# Mutating a minibinder against a halobacterial DUF555 protein

The target, a DUF555 domain-containing protein from Halobacteria: MADKHHEVKSATENASDYQKESQNRSGGSPGGEWYEVTFSIPWIVKKVDSGQDAINIAVSEVGKRITPAKNPIREIDISVQKIRCADCETSTDALLMVSKTGLVGLLLTMEAKGTTYEEAITVAKREIGPKLPEIPLTAVRDQSKA

The starting binder, 85 residues long: QLTVKSVLSLLKFLRDLDKNPNASDTGVSEQAAQFLKLPGGEIPSITLLASQMKSDGIDISKLSDEELEKEVKKRAKKLGISPNQ

Predicted starting complex, target first:
């Protein structure tokens, strides 16, 4: 029951390596653990008339680039990052508008498999990085448990 | 921490990109990444600064470098943005 939504898979076939990688590798927890990994990423949208449009477009554009993945990544979610001001108890969207150009801060949350959280981050960067070239992937620690 | 210099760099880039939307936007990634690394809510951000300017009727895309610097400096202290240097 890994990925239950998207039909588009990274269905790339590499026939040459299966036999050598199928060797017995037991020695720790069974296959590692799933860790929640979240990246904070910047995204620019152009020619938009409102901040809400900028957010909607940013989420859609990133979603098209990263869907779908499977082992060692699953359960990818995209949301807008929230920031708090020093004087207010509420948060605001990570959005900077200059006229019709917007910079949107997104959170990419996923589960990645690893023997430690740090390894899971490395795995997630390896899988997602090529899908978002030239975008810095900054892991945010331990969740903002919202 | 945000400085006036880094805030100006990002705002000038977005202003110039807005004036010429066909220009490349690949050069903003480091400043944009630092914007997103701020602890949520504890330090005023460029977003709050831009929102305040918009509330005051100021369109950043129409400001010269000098005008933008003046507006940023005017608001920086209350938003926790460190002065130049």
């Amino acid at each position: 029951m890994a990925d239950k939504h998207h039909e588009v898979k990274s269905a790339t076939e590499n026939a040459s390596d299966y036999q050598k990688e199928s060797q017995n590798r037991s020695g720790g927890s069974p296959g590692g653990e799933w860790y929640e990994v979240t990246f904070s990423i910047p995204w620019i949208v152009k020619k938009v008339d409102s901040g809400q449009d900028a957010i909607n477009i940013a989420v859609s554009e990133v979603g098209k680039r990263i869907t779908p993945a499977k082992n060692p990544i699953r359960e990818i979610d995209i949301s807008v990052q929230k920031i708090r001001c020093a004087d207010c108890e509420t948060s605001t969207d990570a959005l900077l508008m200059v006229s019709k150009t917007g910079l949107v801060g997104l959170l990419l949350t996923m589960e990645a498999k690893g023997t430690t959280y740090e390894e899971a981050i490395t795995v997630a960067k390896r899988e997602i990085g090529p899908k978002l070239p030239e975008i810095p992937l900054t892991a945010v620690r331990d969740q903002s448990k919202a | 921490q945000l400085t006036v210099k880094s805030v100006l760099s990002l705002l000038k880039f977005l202003r110039d990109l807005d004036k010429n939307p066909n220009a490349s936007d690949t050069g903003v990634s480091e400043q944009a990444a630092q914007f997103l690394k701020l602890p949520g809510g504890e330090i005023p951000s460029i977003t709050l600064l831009a929102s305040q300017m918009k509330s005051d009727g100021i369109d950043i895309s129409k400001l010269s470098d000098e005008e933008l610097e003046k507006e940023v400096k005017k608001r920086a202290k209350k938003l926790g943005i460190s002065p130049n240097q």

The site consists of target strands and adjoining loops, with hydrophobic side chains such as I44, L96, V98 and L103 alongside polar ones such as K46, S99 and T101. The binder meets it with three helices and their loops.

All structures and binding outcomes here are computed predictions, not measurements. Each variant is made from and compared with the parent sequence, meaning the best design so far.

## Helix 1 and the target's S99–T101 turn

Problem: Can the L17S, D18N variant out-bind the parent sequence?

Solution: No, it is predicted to fall short. S17 trades leucine's packing against target I44 and K46 for a hydrogen bond to target T101. N18 bonds only to T101, whereas aspartate also reaches target S99 and the turn's backbone. The binder shifts position, and either mutation could be responsible.

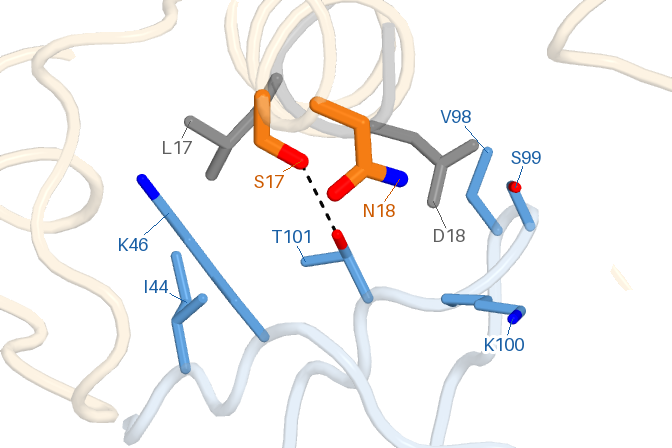
L17S and D18N, with old side chains gray and new ones orange, beside target I44, K46 and V98–T101 in blue. Dashes in these pictures mark polar contacts in a single prediction; the text counts only contacts that most of the models share.

Problem: Is the binder worse after D18A alone?

Solution: Yes, its predicted binding is worse. Alanine's methyl group cannot replace aspartate's hydrogen bonds to target S99, T101 and the K100 and T101 backbone. A carboxylate suits a turn offering hydroxyls and backbone amides, so losing that network probably explains the decline.

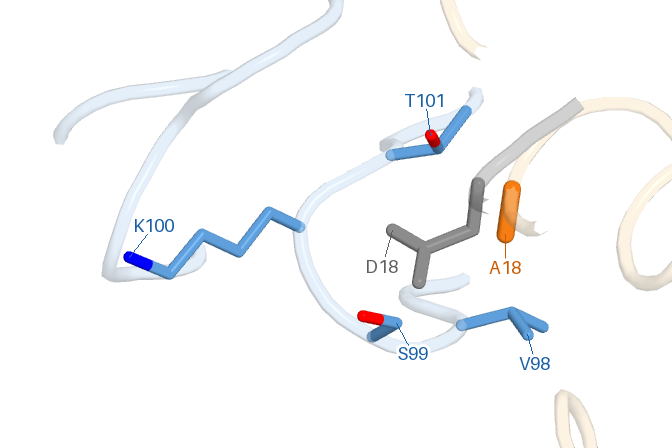
D18A beside target V98, S99, K100 and T101.

Problem: Do D18Q and E42W compromise binding relative to the parent sequence?

Solution: Yes, in the prediction they do. The longer, neutral Q18 rests against target S99 and bonds to T101, but misses the backbone. In helix 3, E42 only grazes target A86, and W42 finds no lasting partner. The lost bonds are a plausible cause, though the mutations are not separated.

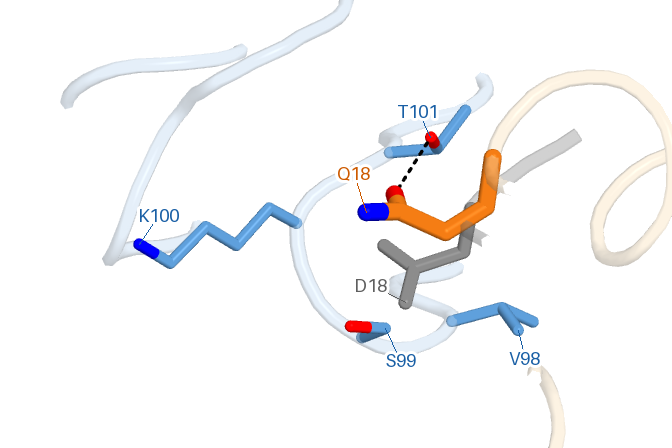
D18Q beside target V98, S99, K100 and T101.

## The hydrophobic patch and its borders

Problem: May I ask whether V28L with S61Y is bad news for binding?

Solution: Yes, the prediction is bad news. Position 28, in helix 2, makes no stable target contact with either side chain. The larger loop residue Y61 leans on target S99, which serine only brushes, while binder L36 loses target I41. These contacts do not clearly implicate either mutation.

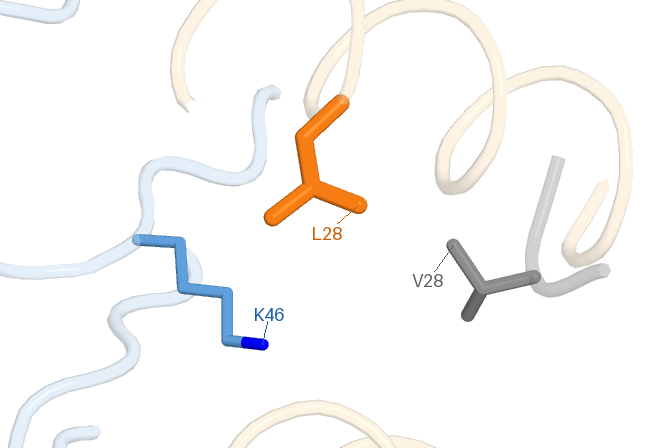
V28L near target K46, with the old binder laid onto the new pose.

Problem: Can L10I be regarded as beneficial for engaging the target?

Solution: No, it is computed to be inconsequential. Both isomers pack from helix 1 against target L96 and L103, suggesting that this spot tolerates different branching when hydrophobic bulk is preserved. The parent sequence keeps L10.

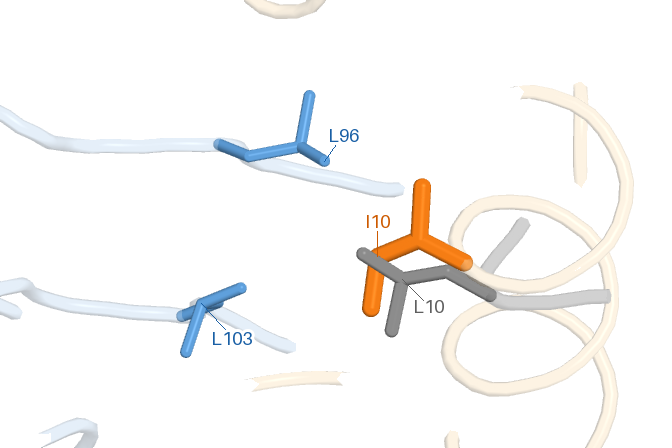
L10I beside target L96 and L103.

Problem: Can the G41I variant out-bind the parent sequence?

Solution: No, the prediction is a tie. Glycine in helix 3 skims target I83 through A86, and isoleucine settles against A86. Covering so small a side chain apparently adds little, and G41 stays.

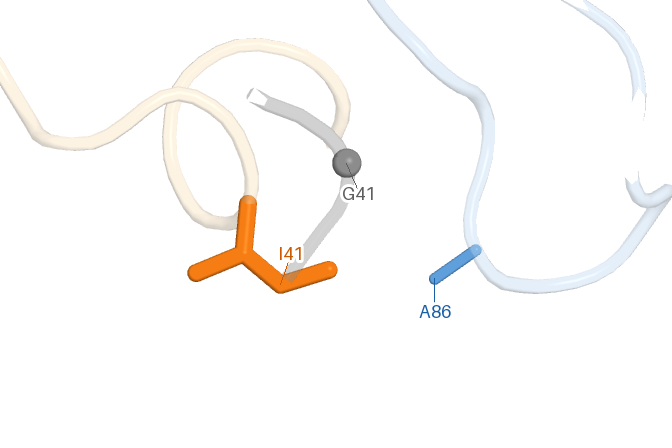
G41I near target A86, with the old binder laid onto the new pose.

Problem: Is the binder worse after D18L and A32V?

Solution: Yes, it is predicted to bind far worse. No reliable bound arrangement emerges, so the new contacts are unknown. Leucine cannot supply D18's hydrogen bonds to the target turn, and valine might crowd the place where A32, in helix 2, meets target L103. Either or both could contribute.

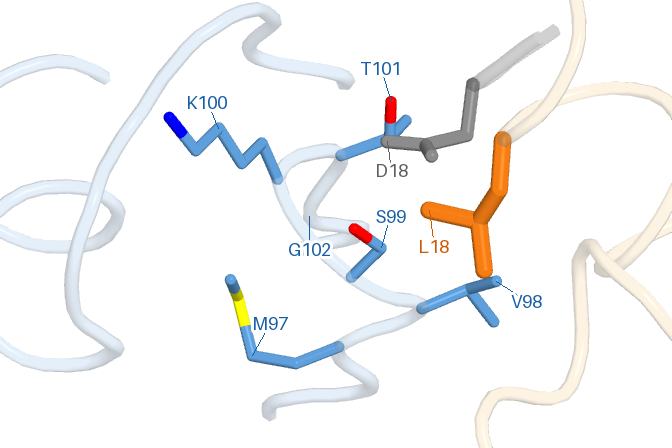
D18L near target M97–G102, with the variant laid onto the earlier design's pose.

Problem: Does I60L compromise binding relative to the parent sequence?

Solution: Yes, modelled binding suffers. This binder loop position lies against target V98 before and after, so the contacts do not explain the result. Isoleucine's branching near the backbone may simply fit the loop better.

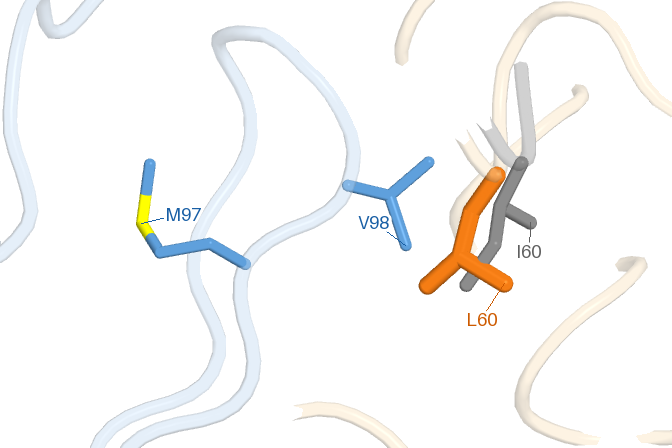
I60L beside target M97 and V98.

## Around the target's L95–V98 strand

Problem: May I ask whether T47M is bad news for binding?

Solution: No, it is good news for predicted binding, and M47 joins the parent sequence. Threonine in helix 3 hydrogen-bonds to the backbone of target L95, whereas methionine only lightly touches target I83, T92, D93 and L95. Binder L11 also loses target L96. The contacts leave the gain unexplained, although a flexible, nonpolar side chain may be easier to accommodate here.

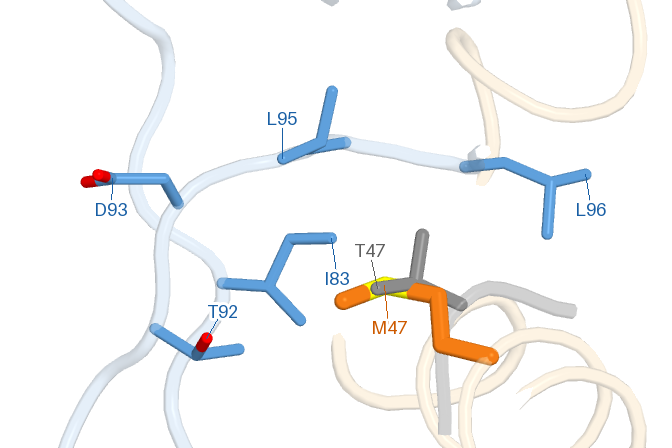
T47M beside target I83, T92, D93, L95 and L96.

Problem: Can L10V with R15Q be regarded as beneficial for engaging the target?

Solution: No, the pair is predicted to be severely detrimental. V10 loses target L103 and scarcely reaches L96, although binder L11 regains contact there. Position 15 only grazes target V98 as either residue. Since isoleucine is tolerated in the earlier variant, lost bulk at position 10 is a reasonable suspect, but R15Q may share the blame.

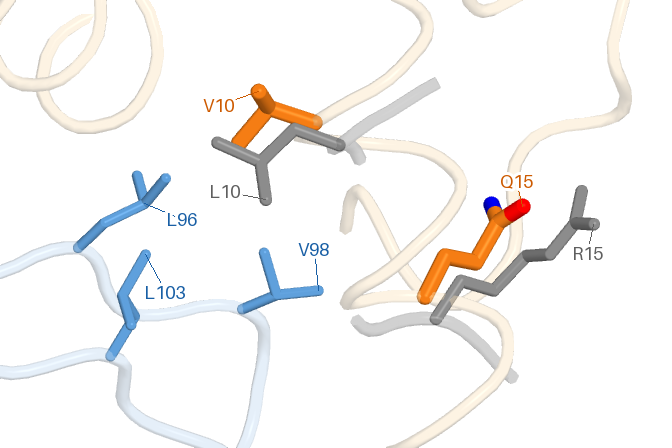
L10V and R15Q beside target L96, V98 and L103.

Problem: Can the D18E, I60W variant out-bind the parent sequence?

Solution: No, its computed binding falls short. E18 preserves the hydrogen bonds to the target turn, and W60 still meets target V98, but binder L14 loses its own contact with V98. The larger side chains may displace helix 1, though neither mutation is tested alone.

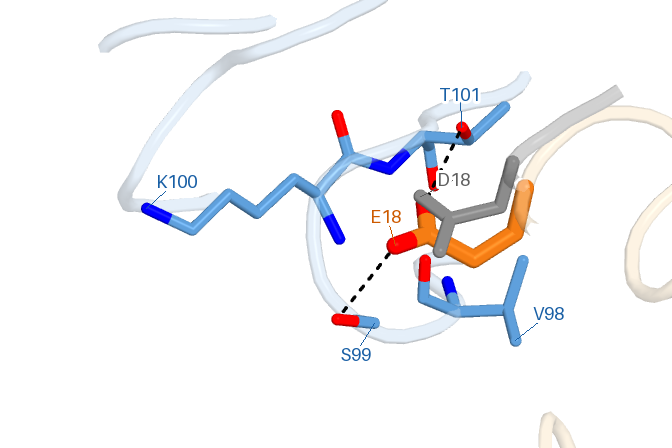
D18E beside target V98, S99, K100 and T101.

## From helix 1 into helix 2

Problem: Is the binder worse after A23P?

Solution: Yes, predicted binding is far worse. The backbone of loop residue A23 hydrogen-bonds to target K46, and proline leaves only a glancing contact. Binder P21, A32 and L36 also lose target K47, L103 and G105, respectively. Proline's ring restricts the backbone, probably reshaping the loop and disturbing helix 2.

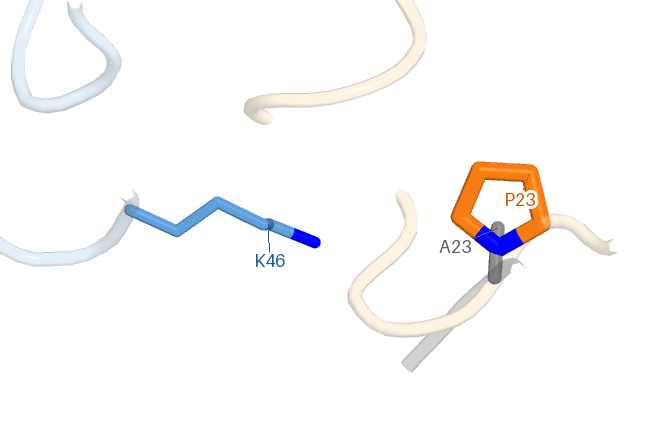
A23P beside target K46.

Problem: Does T26K compromise binding relative to the parent sequence?

Solution: No, it is predicted to match it. In helix 2, threonine's hydrogen bond to target E134 gives way to lysine packing, with no salt bridge despite the opposite charges. Binder D25 gains contact with target K46, and the L36 backbone bonds to target Q81. These exchanges seem to balance, and the parent sequence is unchanged.

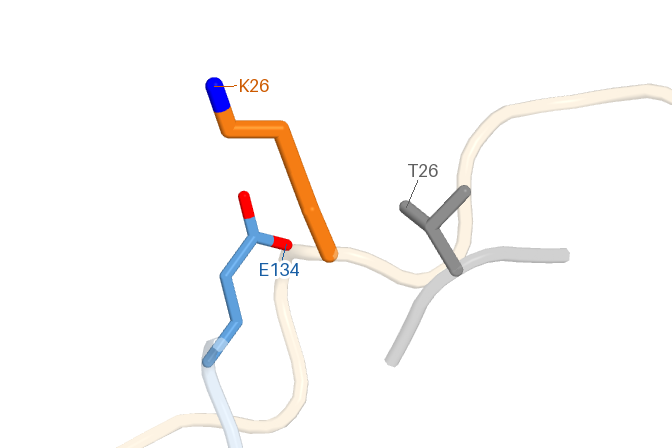
T26K near target E134, with the old binder laid onto the new pose.

Problem: Might L17W be bad news for binding?

Solution: Yes, as modelled, it is. Tryptophan keeps leucine's packing against target I44 and K46 and adds a backbone hydrogen bond to K46. Binder N20 and D25 also gain backbone bonds to that lysine, but P21 loses target K46 and K47. The bulky ring appears to rearrange the loop at a cost the new bonds do not repay.

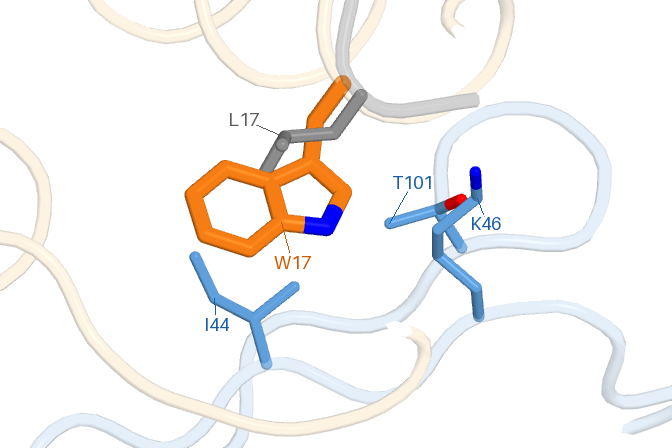
L17W beside target I44, K46 and T101.

Problem: Can L14I be regarded as beneficial for engaging the target?

Solution: No, it is expected to be detrimental. Leucine spans target L96, V98 and L103. Isoleucine keeps the latter two but exchanges L96 for the more polar T101, which suggests that its branching covers the hydrophobic patch less well.

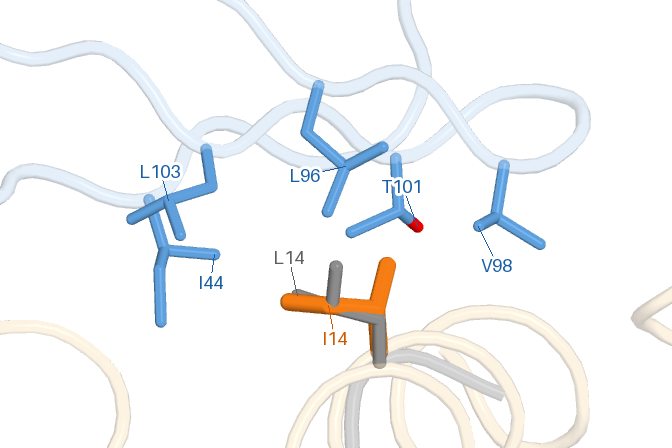
L14I beside target I44, L96, V98, T101 and L103.

Problem: Can the L17F variant out-bind the parent sequence?

Solution: No, it falls short in the prediction. Phenylalanine retains target I44 and K46, but binder P21 again loses target K46 and K47 as N20 takes up a backbone bond to K46. Binder L10 also loses target L103. Both aromatic substitutions alter the loop similarly, implying that leucine's size fits better.

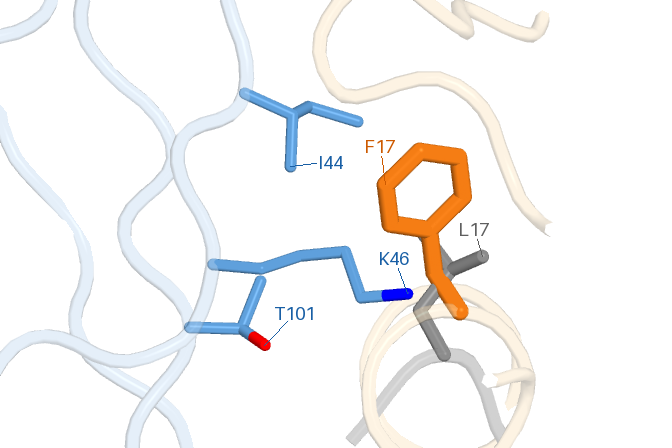
L17F beside target I44, K46 and T101.

## Helices 2 and 3 at target E134 and I83

Problem: Is the binder worse after T26K and P44L together?

Solution: No, it is predicted to bind better, and both mutations are kept. K26 again replaces a hydrogen bond to target E134 with packing. In helix 3, L44 keeps proline's contact with target I83 and extends to C85, while binder L10 loses target L103. Because T26K alone ties, P44L probably drives the gain, alone or in concert with K26. Leucine may help by covering more nonpolar strand surface or by relaxing the backbone.

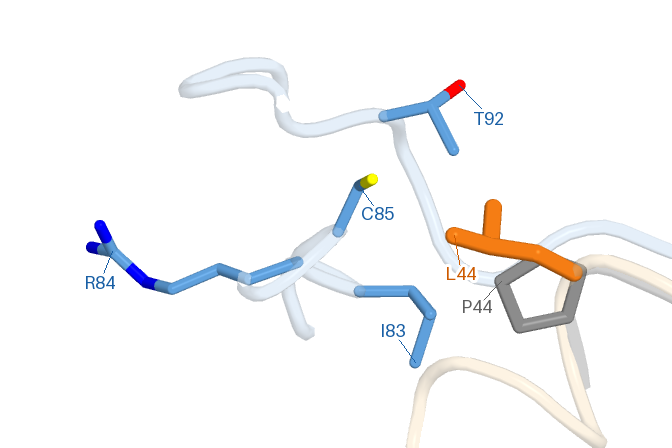
P44L beside target I83, R84, C85 and T92.

## The whole interface

The best predicted design carries T26K, P44L and T47M: QLTVKSVLSLLKFLRDLDKNPNASDKGVSEQAAQFLKLPGGEILSIMLLASQMKSDGIDISKLSDEELEKEVKKRAKKLGISPNQ

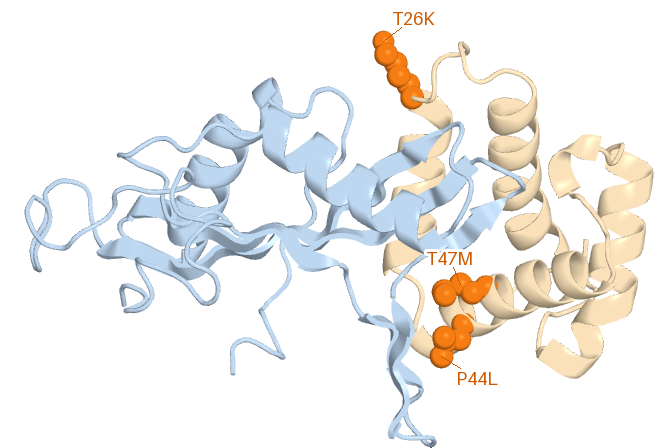
The final complex, with the target pale blue, the binder pale orange and the side chains that differ from the start as orange spheres.

The predictions favor a hydrophobic core over target L96, V98 and L103, supplied by binder L10, L14, A32, F35, I46 and I60, with A33 and L36 extending onto target P42. Shape matters: position 14 prefers leucine, position 60 prefers isoleucine, and position 10 accepts either.

At the polar borders, they favor aspartate at binder position 18, whose short carboxylate bonds to the target's S99–T101 turn. Every variant replacing it fares worse, although only alanine is tested alone. They also favor a loop that presents the P21 and A23 backbones to target K46, so proline at 23 and aromatic rings at 17 are best avoided.

In helix 3, the predictions favor methionine at 47 and, alongside K26, leucine at 44 against target I83 and C85. Added contacts alone are a poor guide: this target appears to reward nonpolar side chains that fit without disturbing the core packing or the hydrogen bonds at its borders.